Student: The binder covers a mostly helical surface of a tail assembly chaperone protein, along with a neighbouring loop. These are the sequences.

Target: MKEMMKELKVGNKVYPICFNLNVMEIIQEKYGTLQNWMNSIDKKTKNKNGETSEPDVTALKFGFAEMINEAIDIQNEKNEIKQEPVTLKQVGRIITEIGFTEMTGILTNTINESTQSVEKN

Starting minibinder: SDEEIRRRLDELYEEYMRLVREMERQPPASPWRTNFFYFMIHFRIIEELRALLRQAEGNPELRERIRRVMREFNAIWQFFNDRHLAGVRAARAQ

Predicted starting complex, target first:
Amino acid sequence: MKEMMKELKVGNKVYPICFNLNVMEIIQEKYGTLQNWMNSIDKKTKNKNGETSEPDVTALKFGFAEMINEAIDIQNEKNEIKQEPVTLKQVGRIITEIGFTEMTGILTNTINESTQSVEKN
Amino acid sequence: SDEEIRRRLDELYEEYMRLVREMERQPPASPWRTNFFYFMIHFRIIEELRALLRQAEGNPELRERIRRVMREFNAIWQFFNDRHLAGVRAARAQ
């Protein structure tokens, strides 16, 4: 069984990223459902203008880190190498460098490709 | 009942096509919240289709119709999200 694994290029660095049942389980443990986690990212924290334009950074960093670290674990096992997991601070720096717009596009793309069912005949 | 499943499937299909029309009006690189909001709608509709698939146990033809709709929606989402990412990356190259 092949994992849907993509590469995220950030300057000169490349980070693997995937979304699988291990990532889903960790998100479900913290947020209950994937939908709840996504609602937390798009949580409207009102200011004097009534809405905010930035995502909930804590929720975004949590899911993104789990997706990268699961992919690192898979690569380490497959290629017999030892890449260290990313920390939440490192994820924050990654998101800062690529920006929220590209970041959320990568997140949604990875989730969508991974959660599609392959129907057996 | 199979009639209720078909009616709900039609409703979800119409809702998704409204989403598609909205996505078509957006520039290739929409703001993060717009793209993420569209994904949340897409994801919910896919989950509802999965629930319909479970309810259609024992009706292979209806189950296959539901699966085809799911594949169609996932392909449509993939097209728009690929366009979004390409647009964001092109803007950064300038």

How do they fit together?

Tutor: The binder's second helix lays W32, F36, F39, M40 and F43 against a patch that includes target M38, I41, D42 and T108. Its third helix follows the target from I98 to Q116. All the structures and effects we discuss are computed predictions, judged at the interface, rather than measurements.

Student: What does W77Y do to the starting design?

Tutor: It is predicted to be neutral, so the start remains the incumbent, our best design so far. Either ring on the third helix rests against target N112, though some contacts elsewhere drop away, including binder N81's hydrogen bond to the backbone of target G105.

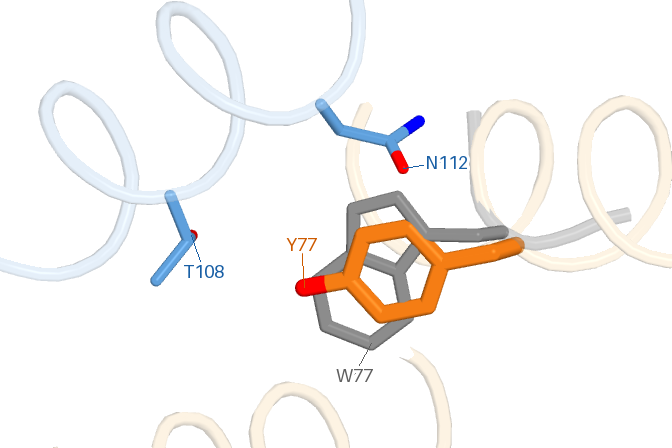
W77Y beside target T108 and N112, with the old side chain gray, the new one orange and target residues blue. Here and below, any dashes link polar atoms that lie close in one sampled model; some don't hold up in repeat predictions, and the text doesn't count them.

Student: And W32L, on the second helix?

Tutor: Predicted binding is much weaker. The tryptophan spreads across target E54, P55, F100, T101 and T104, whereas the leucine variant cannot be placed reliably. Leucine is probably too small to bridge the target's loop and helix.

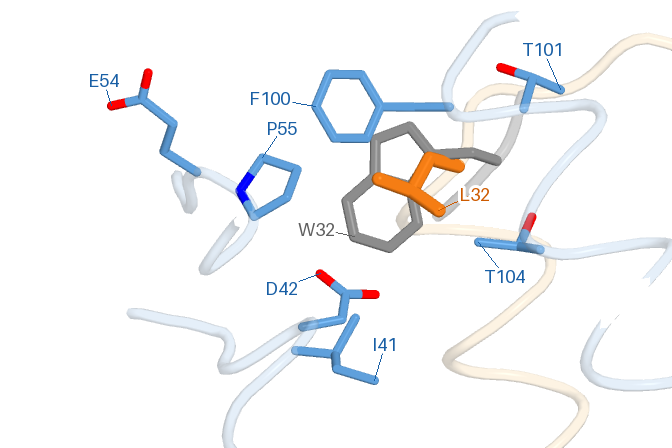
W32L among target I41, D42, E54, P55, F100, T101 and T104.

Student: What about S30G, in a binder loop?

Tutor: Predicted affinity holds about level, and serine stays. Both residues only graze target T101. Binder H84 loses its hydrogen bond to that residue's backbone, at no evident cost.

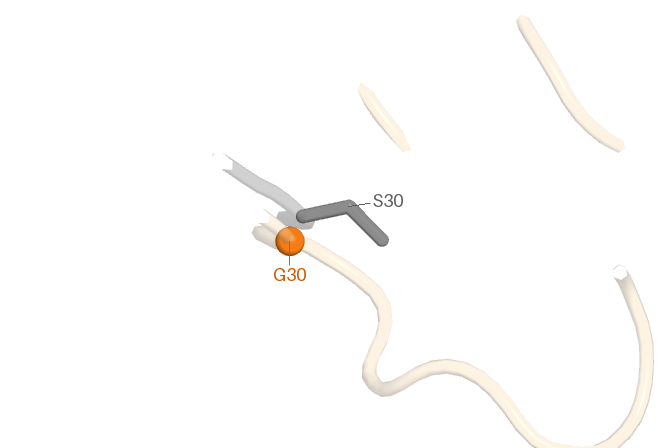
S30G, with no target residue near enough to draw.

Student: How does Y38M fare?

Tutor: Predicted affinity rises, and this variant becomes the incumbent. Neither tyrosine nor methionine at this second-helix position keeps steady contact with the target, so the contacts don't explain the gain.

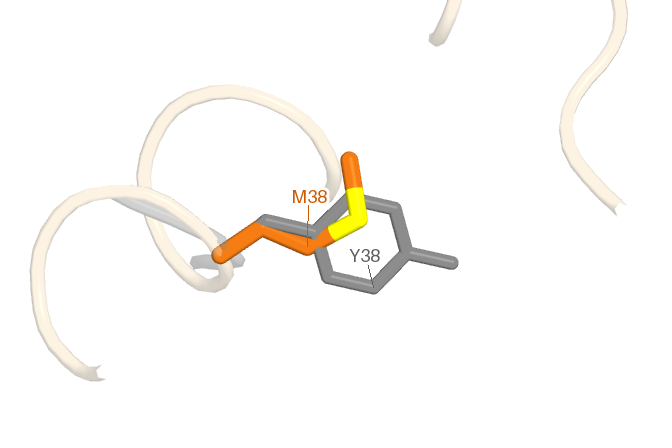
Y38M, with no target residue within drawing range.

Student: With Y38M in place, what does W77Y do?

Tutor: Now it is predicted to be deleterious, so W77 stays. In this incumbent the tryptophan lies against target T108 as well as N112. Tyrosine keeps the N112 contact but meets T108 through a hydrogen bond, perhaps a poor exchange for the broader ring's packing. A change's effect can depend on the rest of the binder.

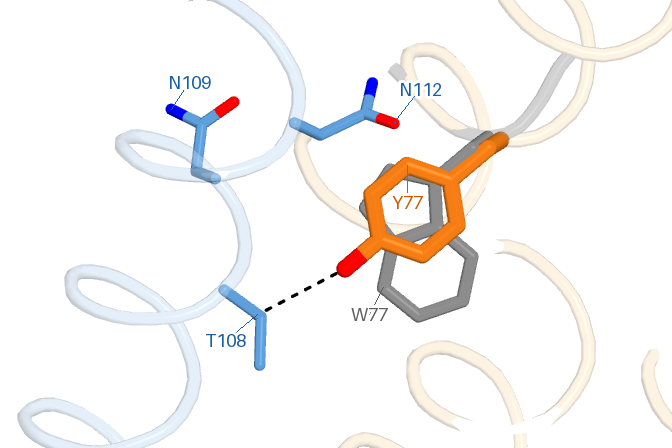
W77Y beside target T108, N109 and N112.

Student: R33K keeps a positive charge on the second helix. What happens?

Tutor: Predicted binding is weaker. Both side chains form a salt bridge with target D42 and a hydrogen bond to its backbone. Lysine even adds packing there and a bond to the backbone of target K43, so the contacts give no clear reason for the loss.

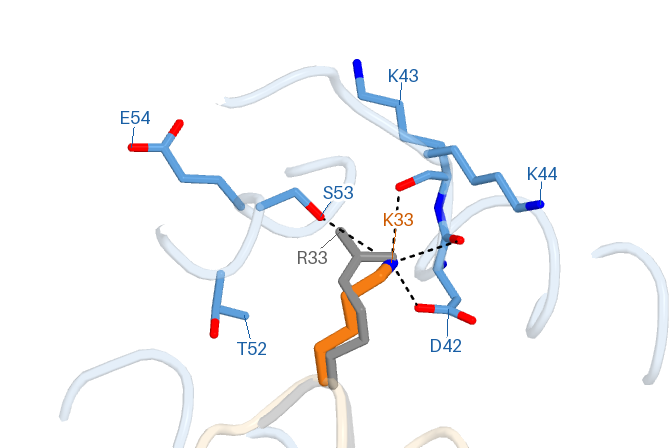
R33K near target D42, K43, K44, T52, S53 and E54.

Student: What if F36Y adds a hydroxyl?

Tutor: Predicted affinity falls sharply. The phenylalanine nestles among target M38, I41, D42 and T108, and with tyrosine no trustworthy arrangement of the complex emerges. The site may lack room for the hydroxyl, or a partner to make up for the water it would shed on burial.

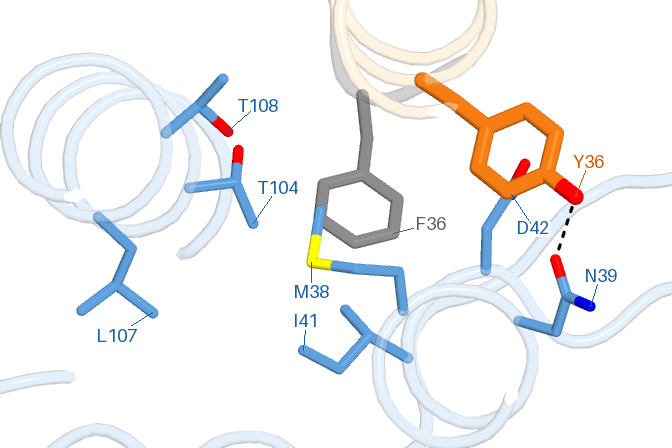
F36Y among target M38, N39, I41, D42, T104, L107 and T108.

Student: And M40K, a turn further along?

Tutor: This change is predicted to be beneficial, making Y38M+M40K the incumbent. Lysine preserves methionine's packing against target M38 and D42, while adding a hydrogen bond to target N39 and a salt bridge to D42. Its hydrocarbon stem and charged tip seem to suit this partly oily, partly acidic spot. Binder R33 meanwhile gives up its own D42 salt bridge and bonds to the backbone of target T52 and E54.

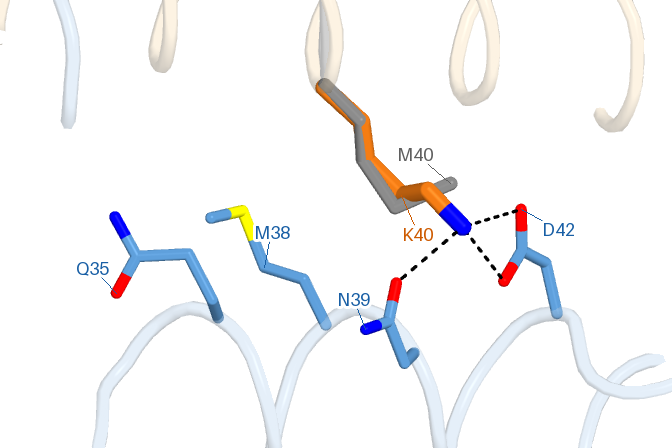
M40K facing target Q35, M38, N39 and D42.

Student: What comes of F39M?

Tutor: Much weaker predicted binding. The phenylalanine reaches target M38, T108, I111 and N112, but methionine retains only M38 and T108. Although also hydrophobic, a slim, flexible chain apparently cannot fill the space as the ring does.

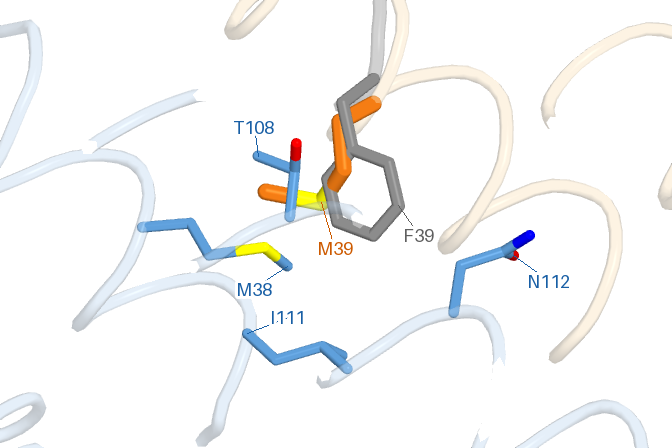
F39M against target M38, T108, I111 and N112.

Student: Back at binder position 40, how does K40F compare?

Tutor: Predicted affinity falls steeply, so lysine is retained. The ring lies against target Q35, M38 and N39, but cannot supply the hydrogen bond to N39 or the salt bridge to D42. Binder R33 regains its D42 salt bridge while losing backbone bonds. Since lysine also outdoes methionine, hydrophobic contact alone seems to serve this site less well.

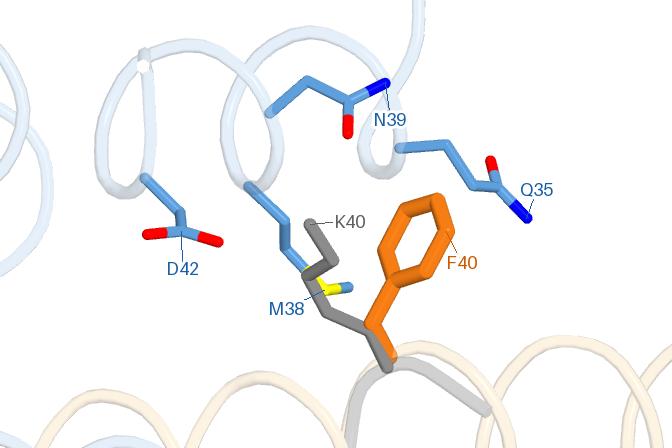
K40F facing target Q35, M38, N39 and D42.

Student: What about M70Q, on the third helix?

Tutor: Predicted binding is essentially unchanged, and the incumbent stands. Packing against target E119 gives way to a hydrogen bond with it. Elsewhere, binder R33 loses its bond to the backbone of target E54, and binder R89 its salt bridge to target E102, so gains and losses may cancel.

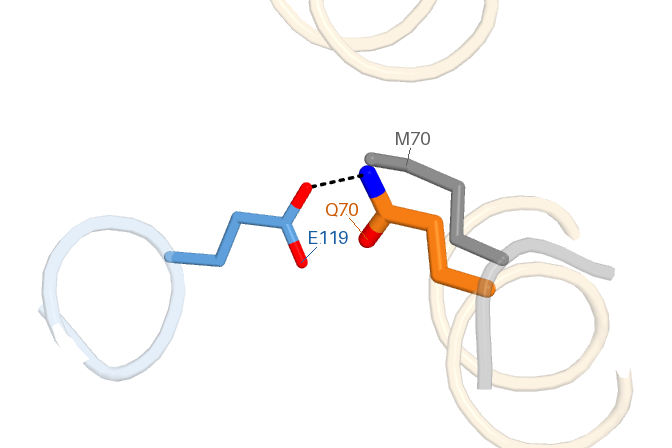
M70Q next to target E119.

Student: And H84W, further along that helix?

Tutor: Predicted binding is stronger, and the incumbent becomes Y38M+M40K+H84W. Histidine's hydrogen bond to the backbone of target T101 is replaced by tryptophan packing over T101 and G105. Glycine has no side chain, so it plausibly leaves a shallow patch that a broad ring can cover. Other contacts shift too, with binder W32 reaching target I41 and binder N81 bonding to target N109.

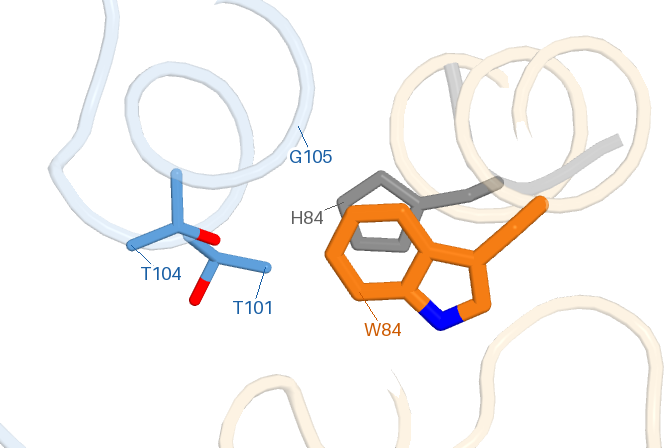
H84W over target T101, T104 and G105.

Student: What does tryptophan do in F39W?

Tutor: It is predicted to be strongly deleterious. Like phenylalanine, it touches target M38, T108 and I111, and it adds a hydrogen bond to target N112. However, binder H42 and N74 lose their bonds to N112, suggesting that the bigger ring disturbs its neighbours. Taken with F39M, this points to a site that fits phenylalanine's shape closely.

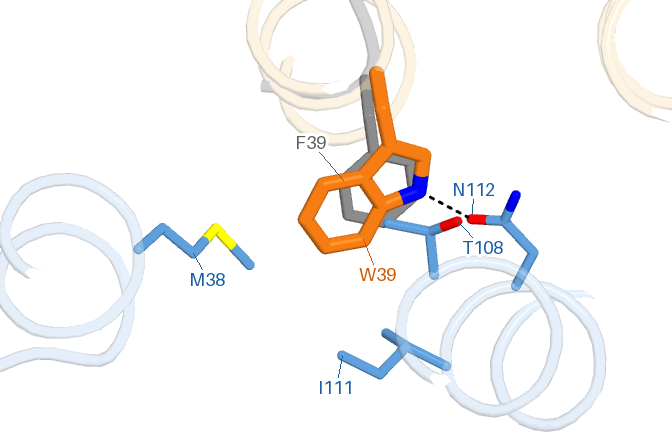
F39W against target M38, T108, I111 and N112.

Student: How about L85F?

Tutor: Predicted affinity falls a long way. Leucine sits against target E102 and G105, while phenylalanine keeps only G105. On the binder's second helix, W32 also loses touch with target I41 and T101. The ring may alter how the binder seats, and new contacts elsewhere don't appear to compensate.

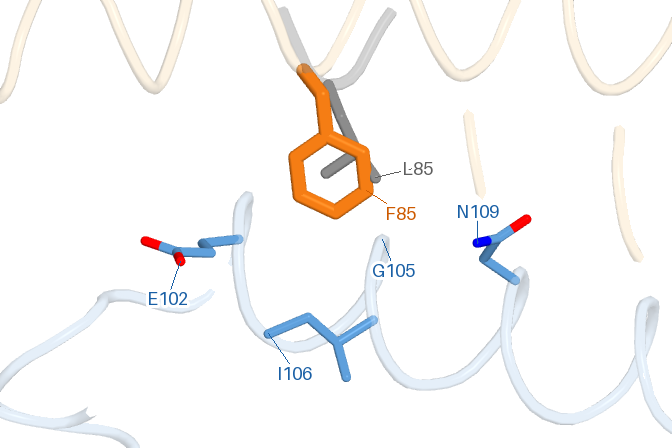
L85F near target E102, G105, I106 and N109.

Student: F36L swaps an aromatic side chain for an aliphatic one. With what result?

Tutor: Predicted binding is far weaker. Leucine still meets target M38, I41 and D42, but no longer reaches T108. Binder N35 picks up contacts with target T104 and T108, yet these seem no substitute for a ring spanning the gap between target helices.

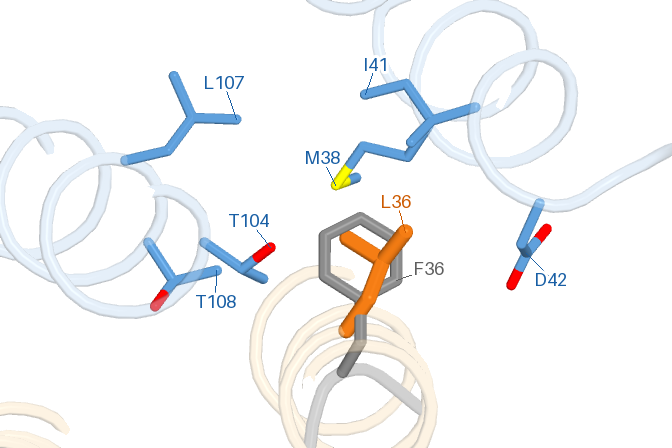
F36L among target M38, I41, D42, T104, L107 and T108.

Student: And F36Q?

Tutor: That is predicted to be highly deleterious. Where phenylalanine joins target M38, I41 and D42 to T108, glutamine leaves the binding geometry too uncertain to describe. A polar amide is probably a poor match for this largely hydrophobic site. Alongside tyrosine and leucine, it suggests that both shape and nonpolar character matter.

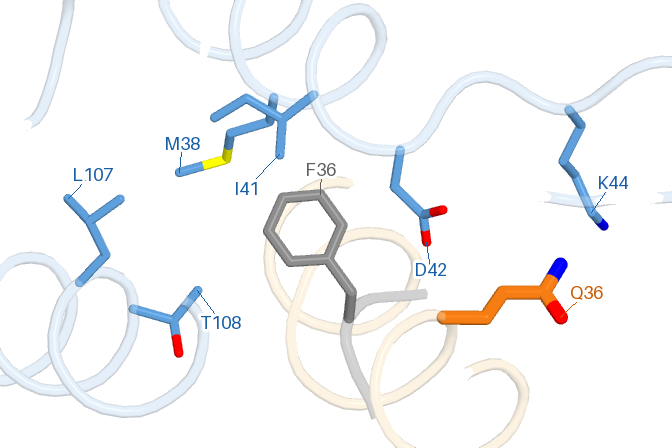
F36Q among target M38, I41, D42, K44, L107 and T108.

Student: What does R92N do, near the binder's C-terminus?

Tutor: The change is predicted to be neutral and isn't carried forward. Arginine leans on target I98, bonds to its backbone and forms a salt bridge with target E102, whereas asparagine merely brushes E102. Such contacts at the rim may be worth little because water competes for them.

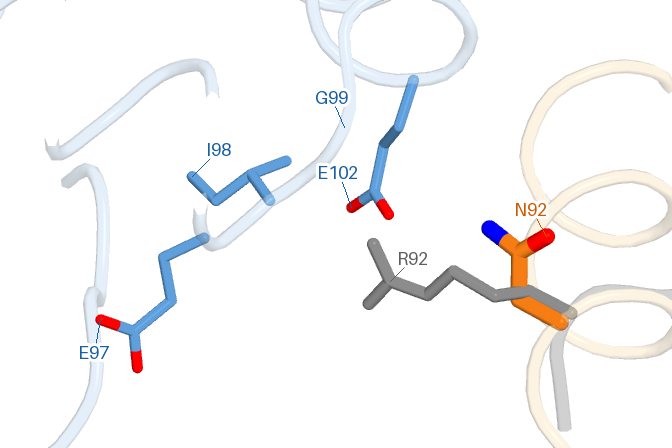
R92N near target E97, I98, G99 and E102.

Student: Which design comes out best overall?

Tutor: Y38M+M40K+H84W, whose predicted binding is far stronger than the start's and whose interface is modelled with confidence.

Its sequence is: SDEEIRRRLDELYEEYMRLVREMERQPPASPWRTNFFMFKIHFRIIEELRALLRQAEGNPELRERIRRVMREFNAIWQFFNDRWLAGVRAARAQ

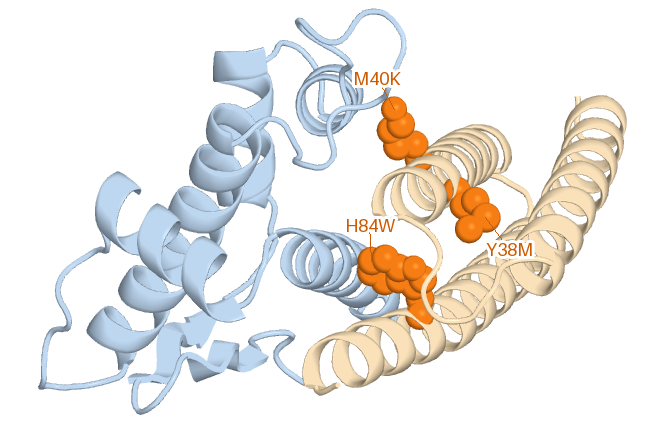
The final complex, with the target pale blue, the binder pale orange and the side chains changed by Y38M+M40K+H84W as orange spheres.

Student: So what does this target want from a binder?

Tutor: The predictions favor a closely fitted aromatic core on the binder's second helix: tryptophan at 32, between the target's loop and helices, and phenylalanine at 36 and 39, between target M38 and T108. Beside that core, they favor lysine at binder position 40, facing target N39 and D42, and arginine over lysine at 33.

On the binder's third helix, they favor tryptophan at 84 and leucine at 85 over the surface around target G105, with tryptophan at 77 against target N112. Methionine is preferred to tyrosine at binder position 38 for no visible reason, while positions 30, 70 and 92 tolerate the changes tried.

They argue against shrinking binder W32, making F36 smaller or more polar, making F39 slimmer or bulkier, and putting phenylalanine at 40 or 85. An added hydrogen bond is no guarantee of stronger predicted binding when it costs packing or displaces a neighbour's bonds.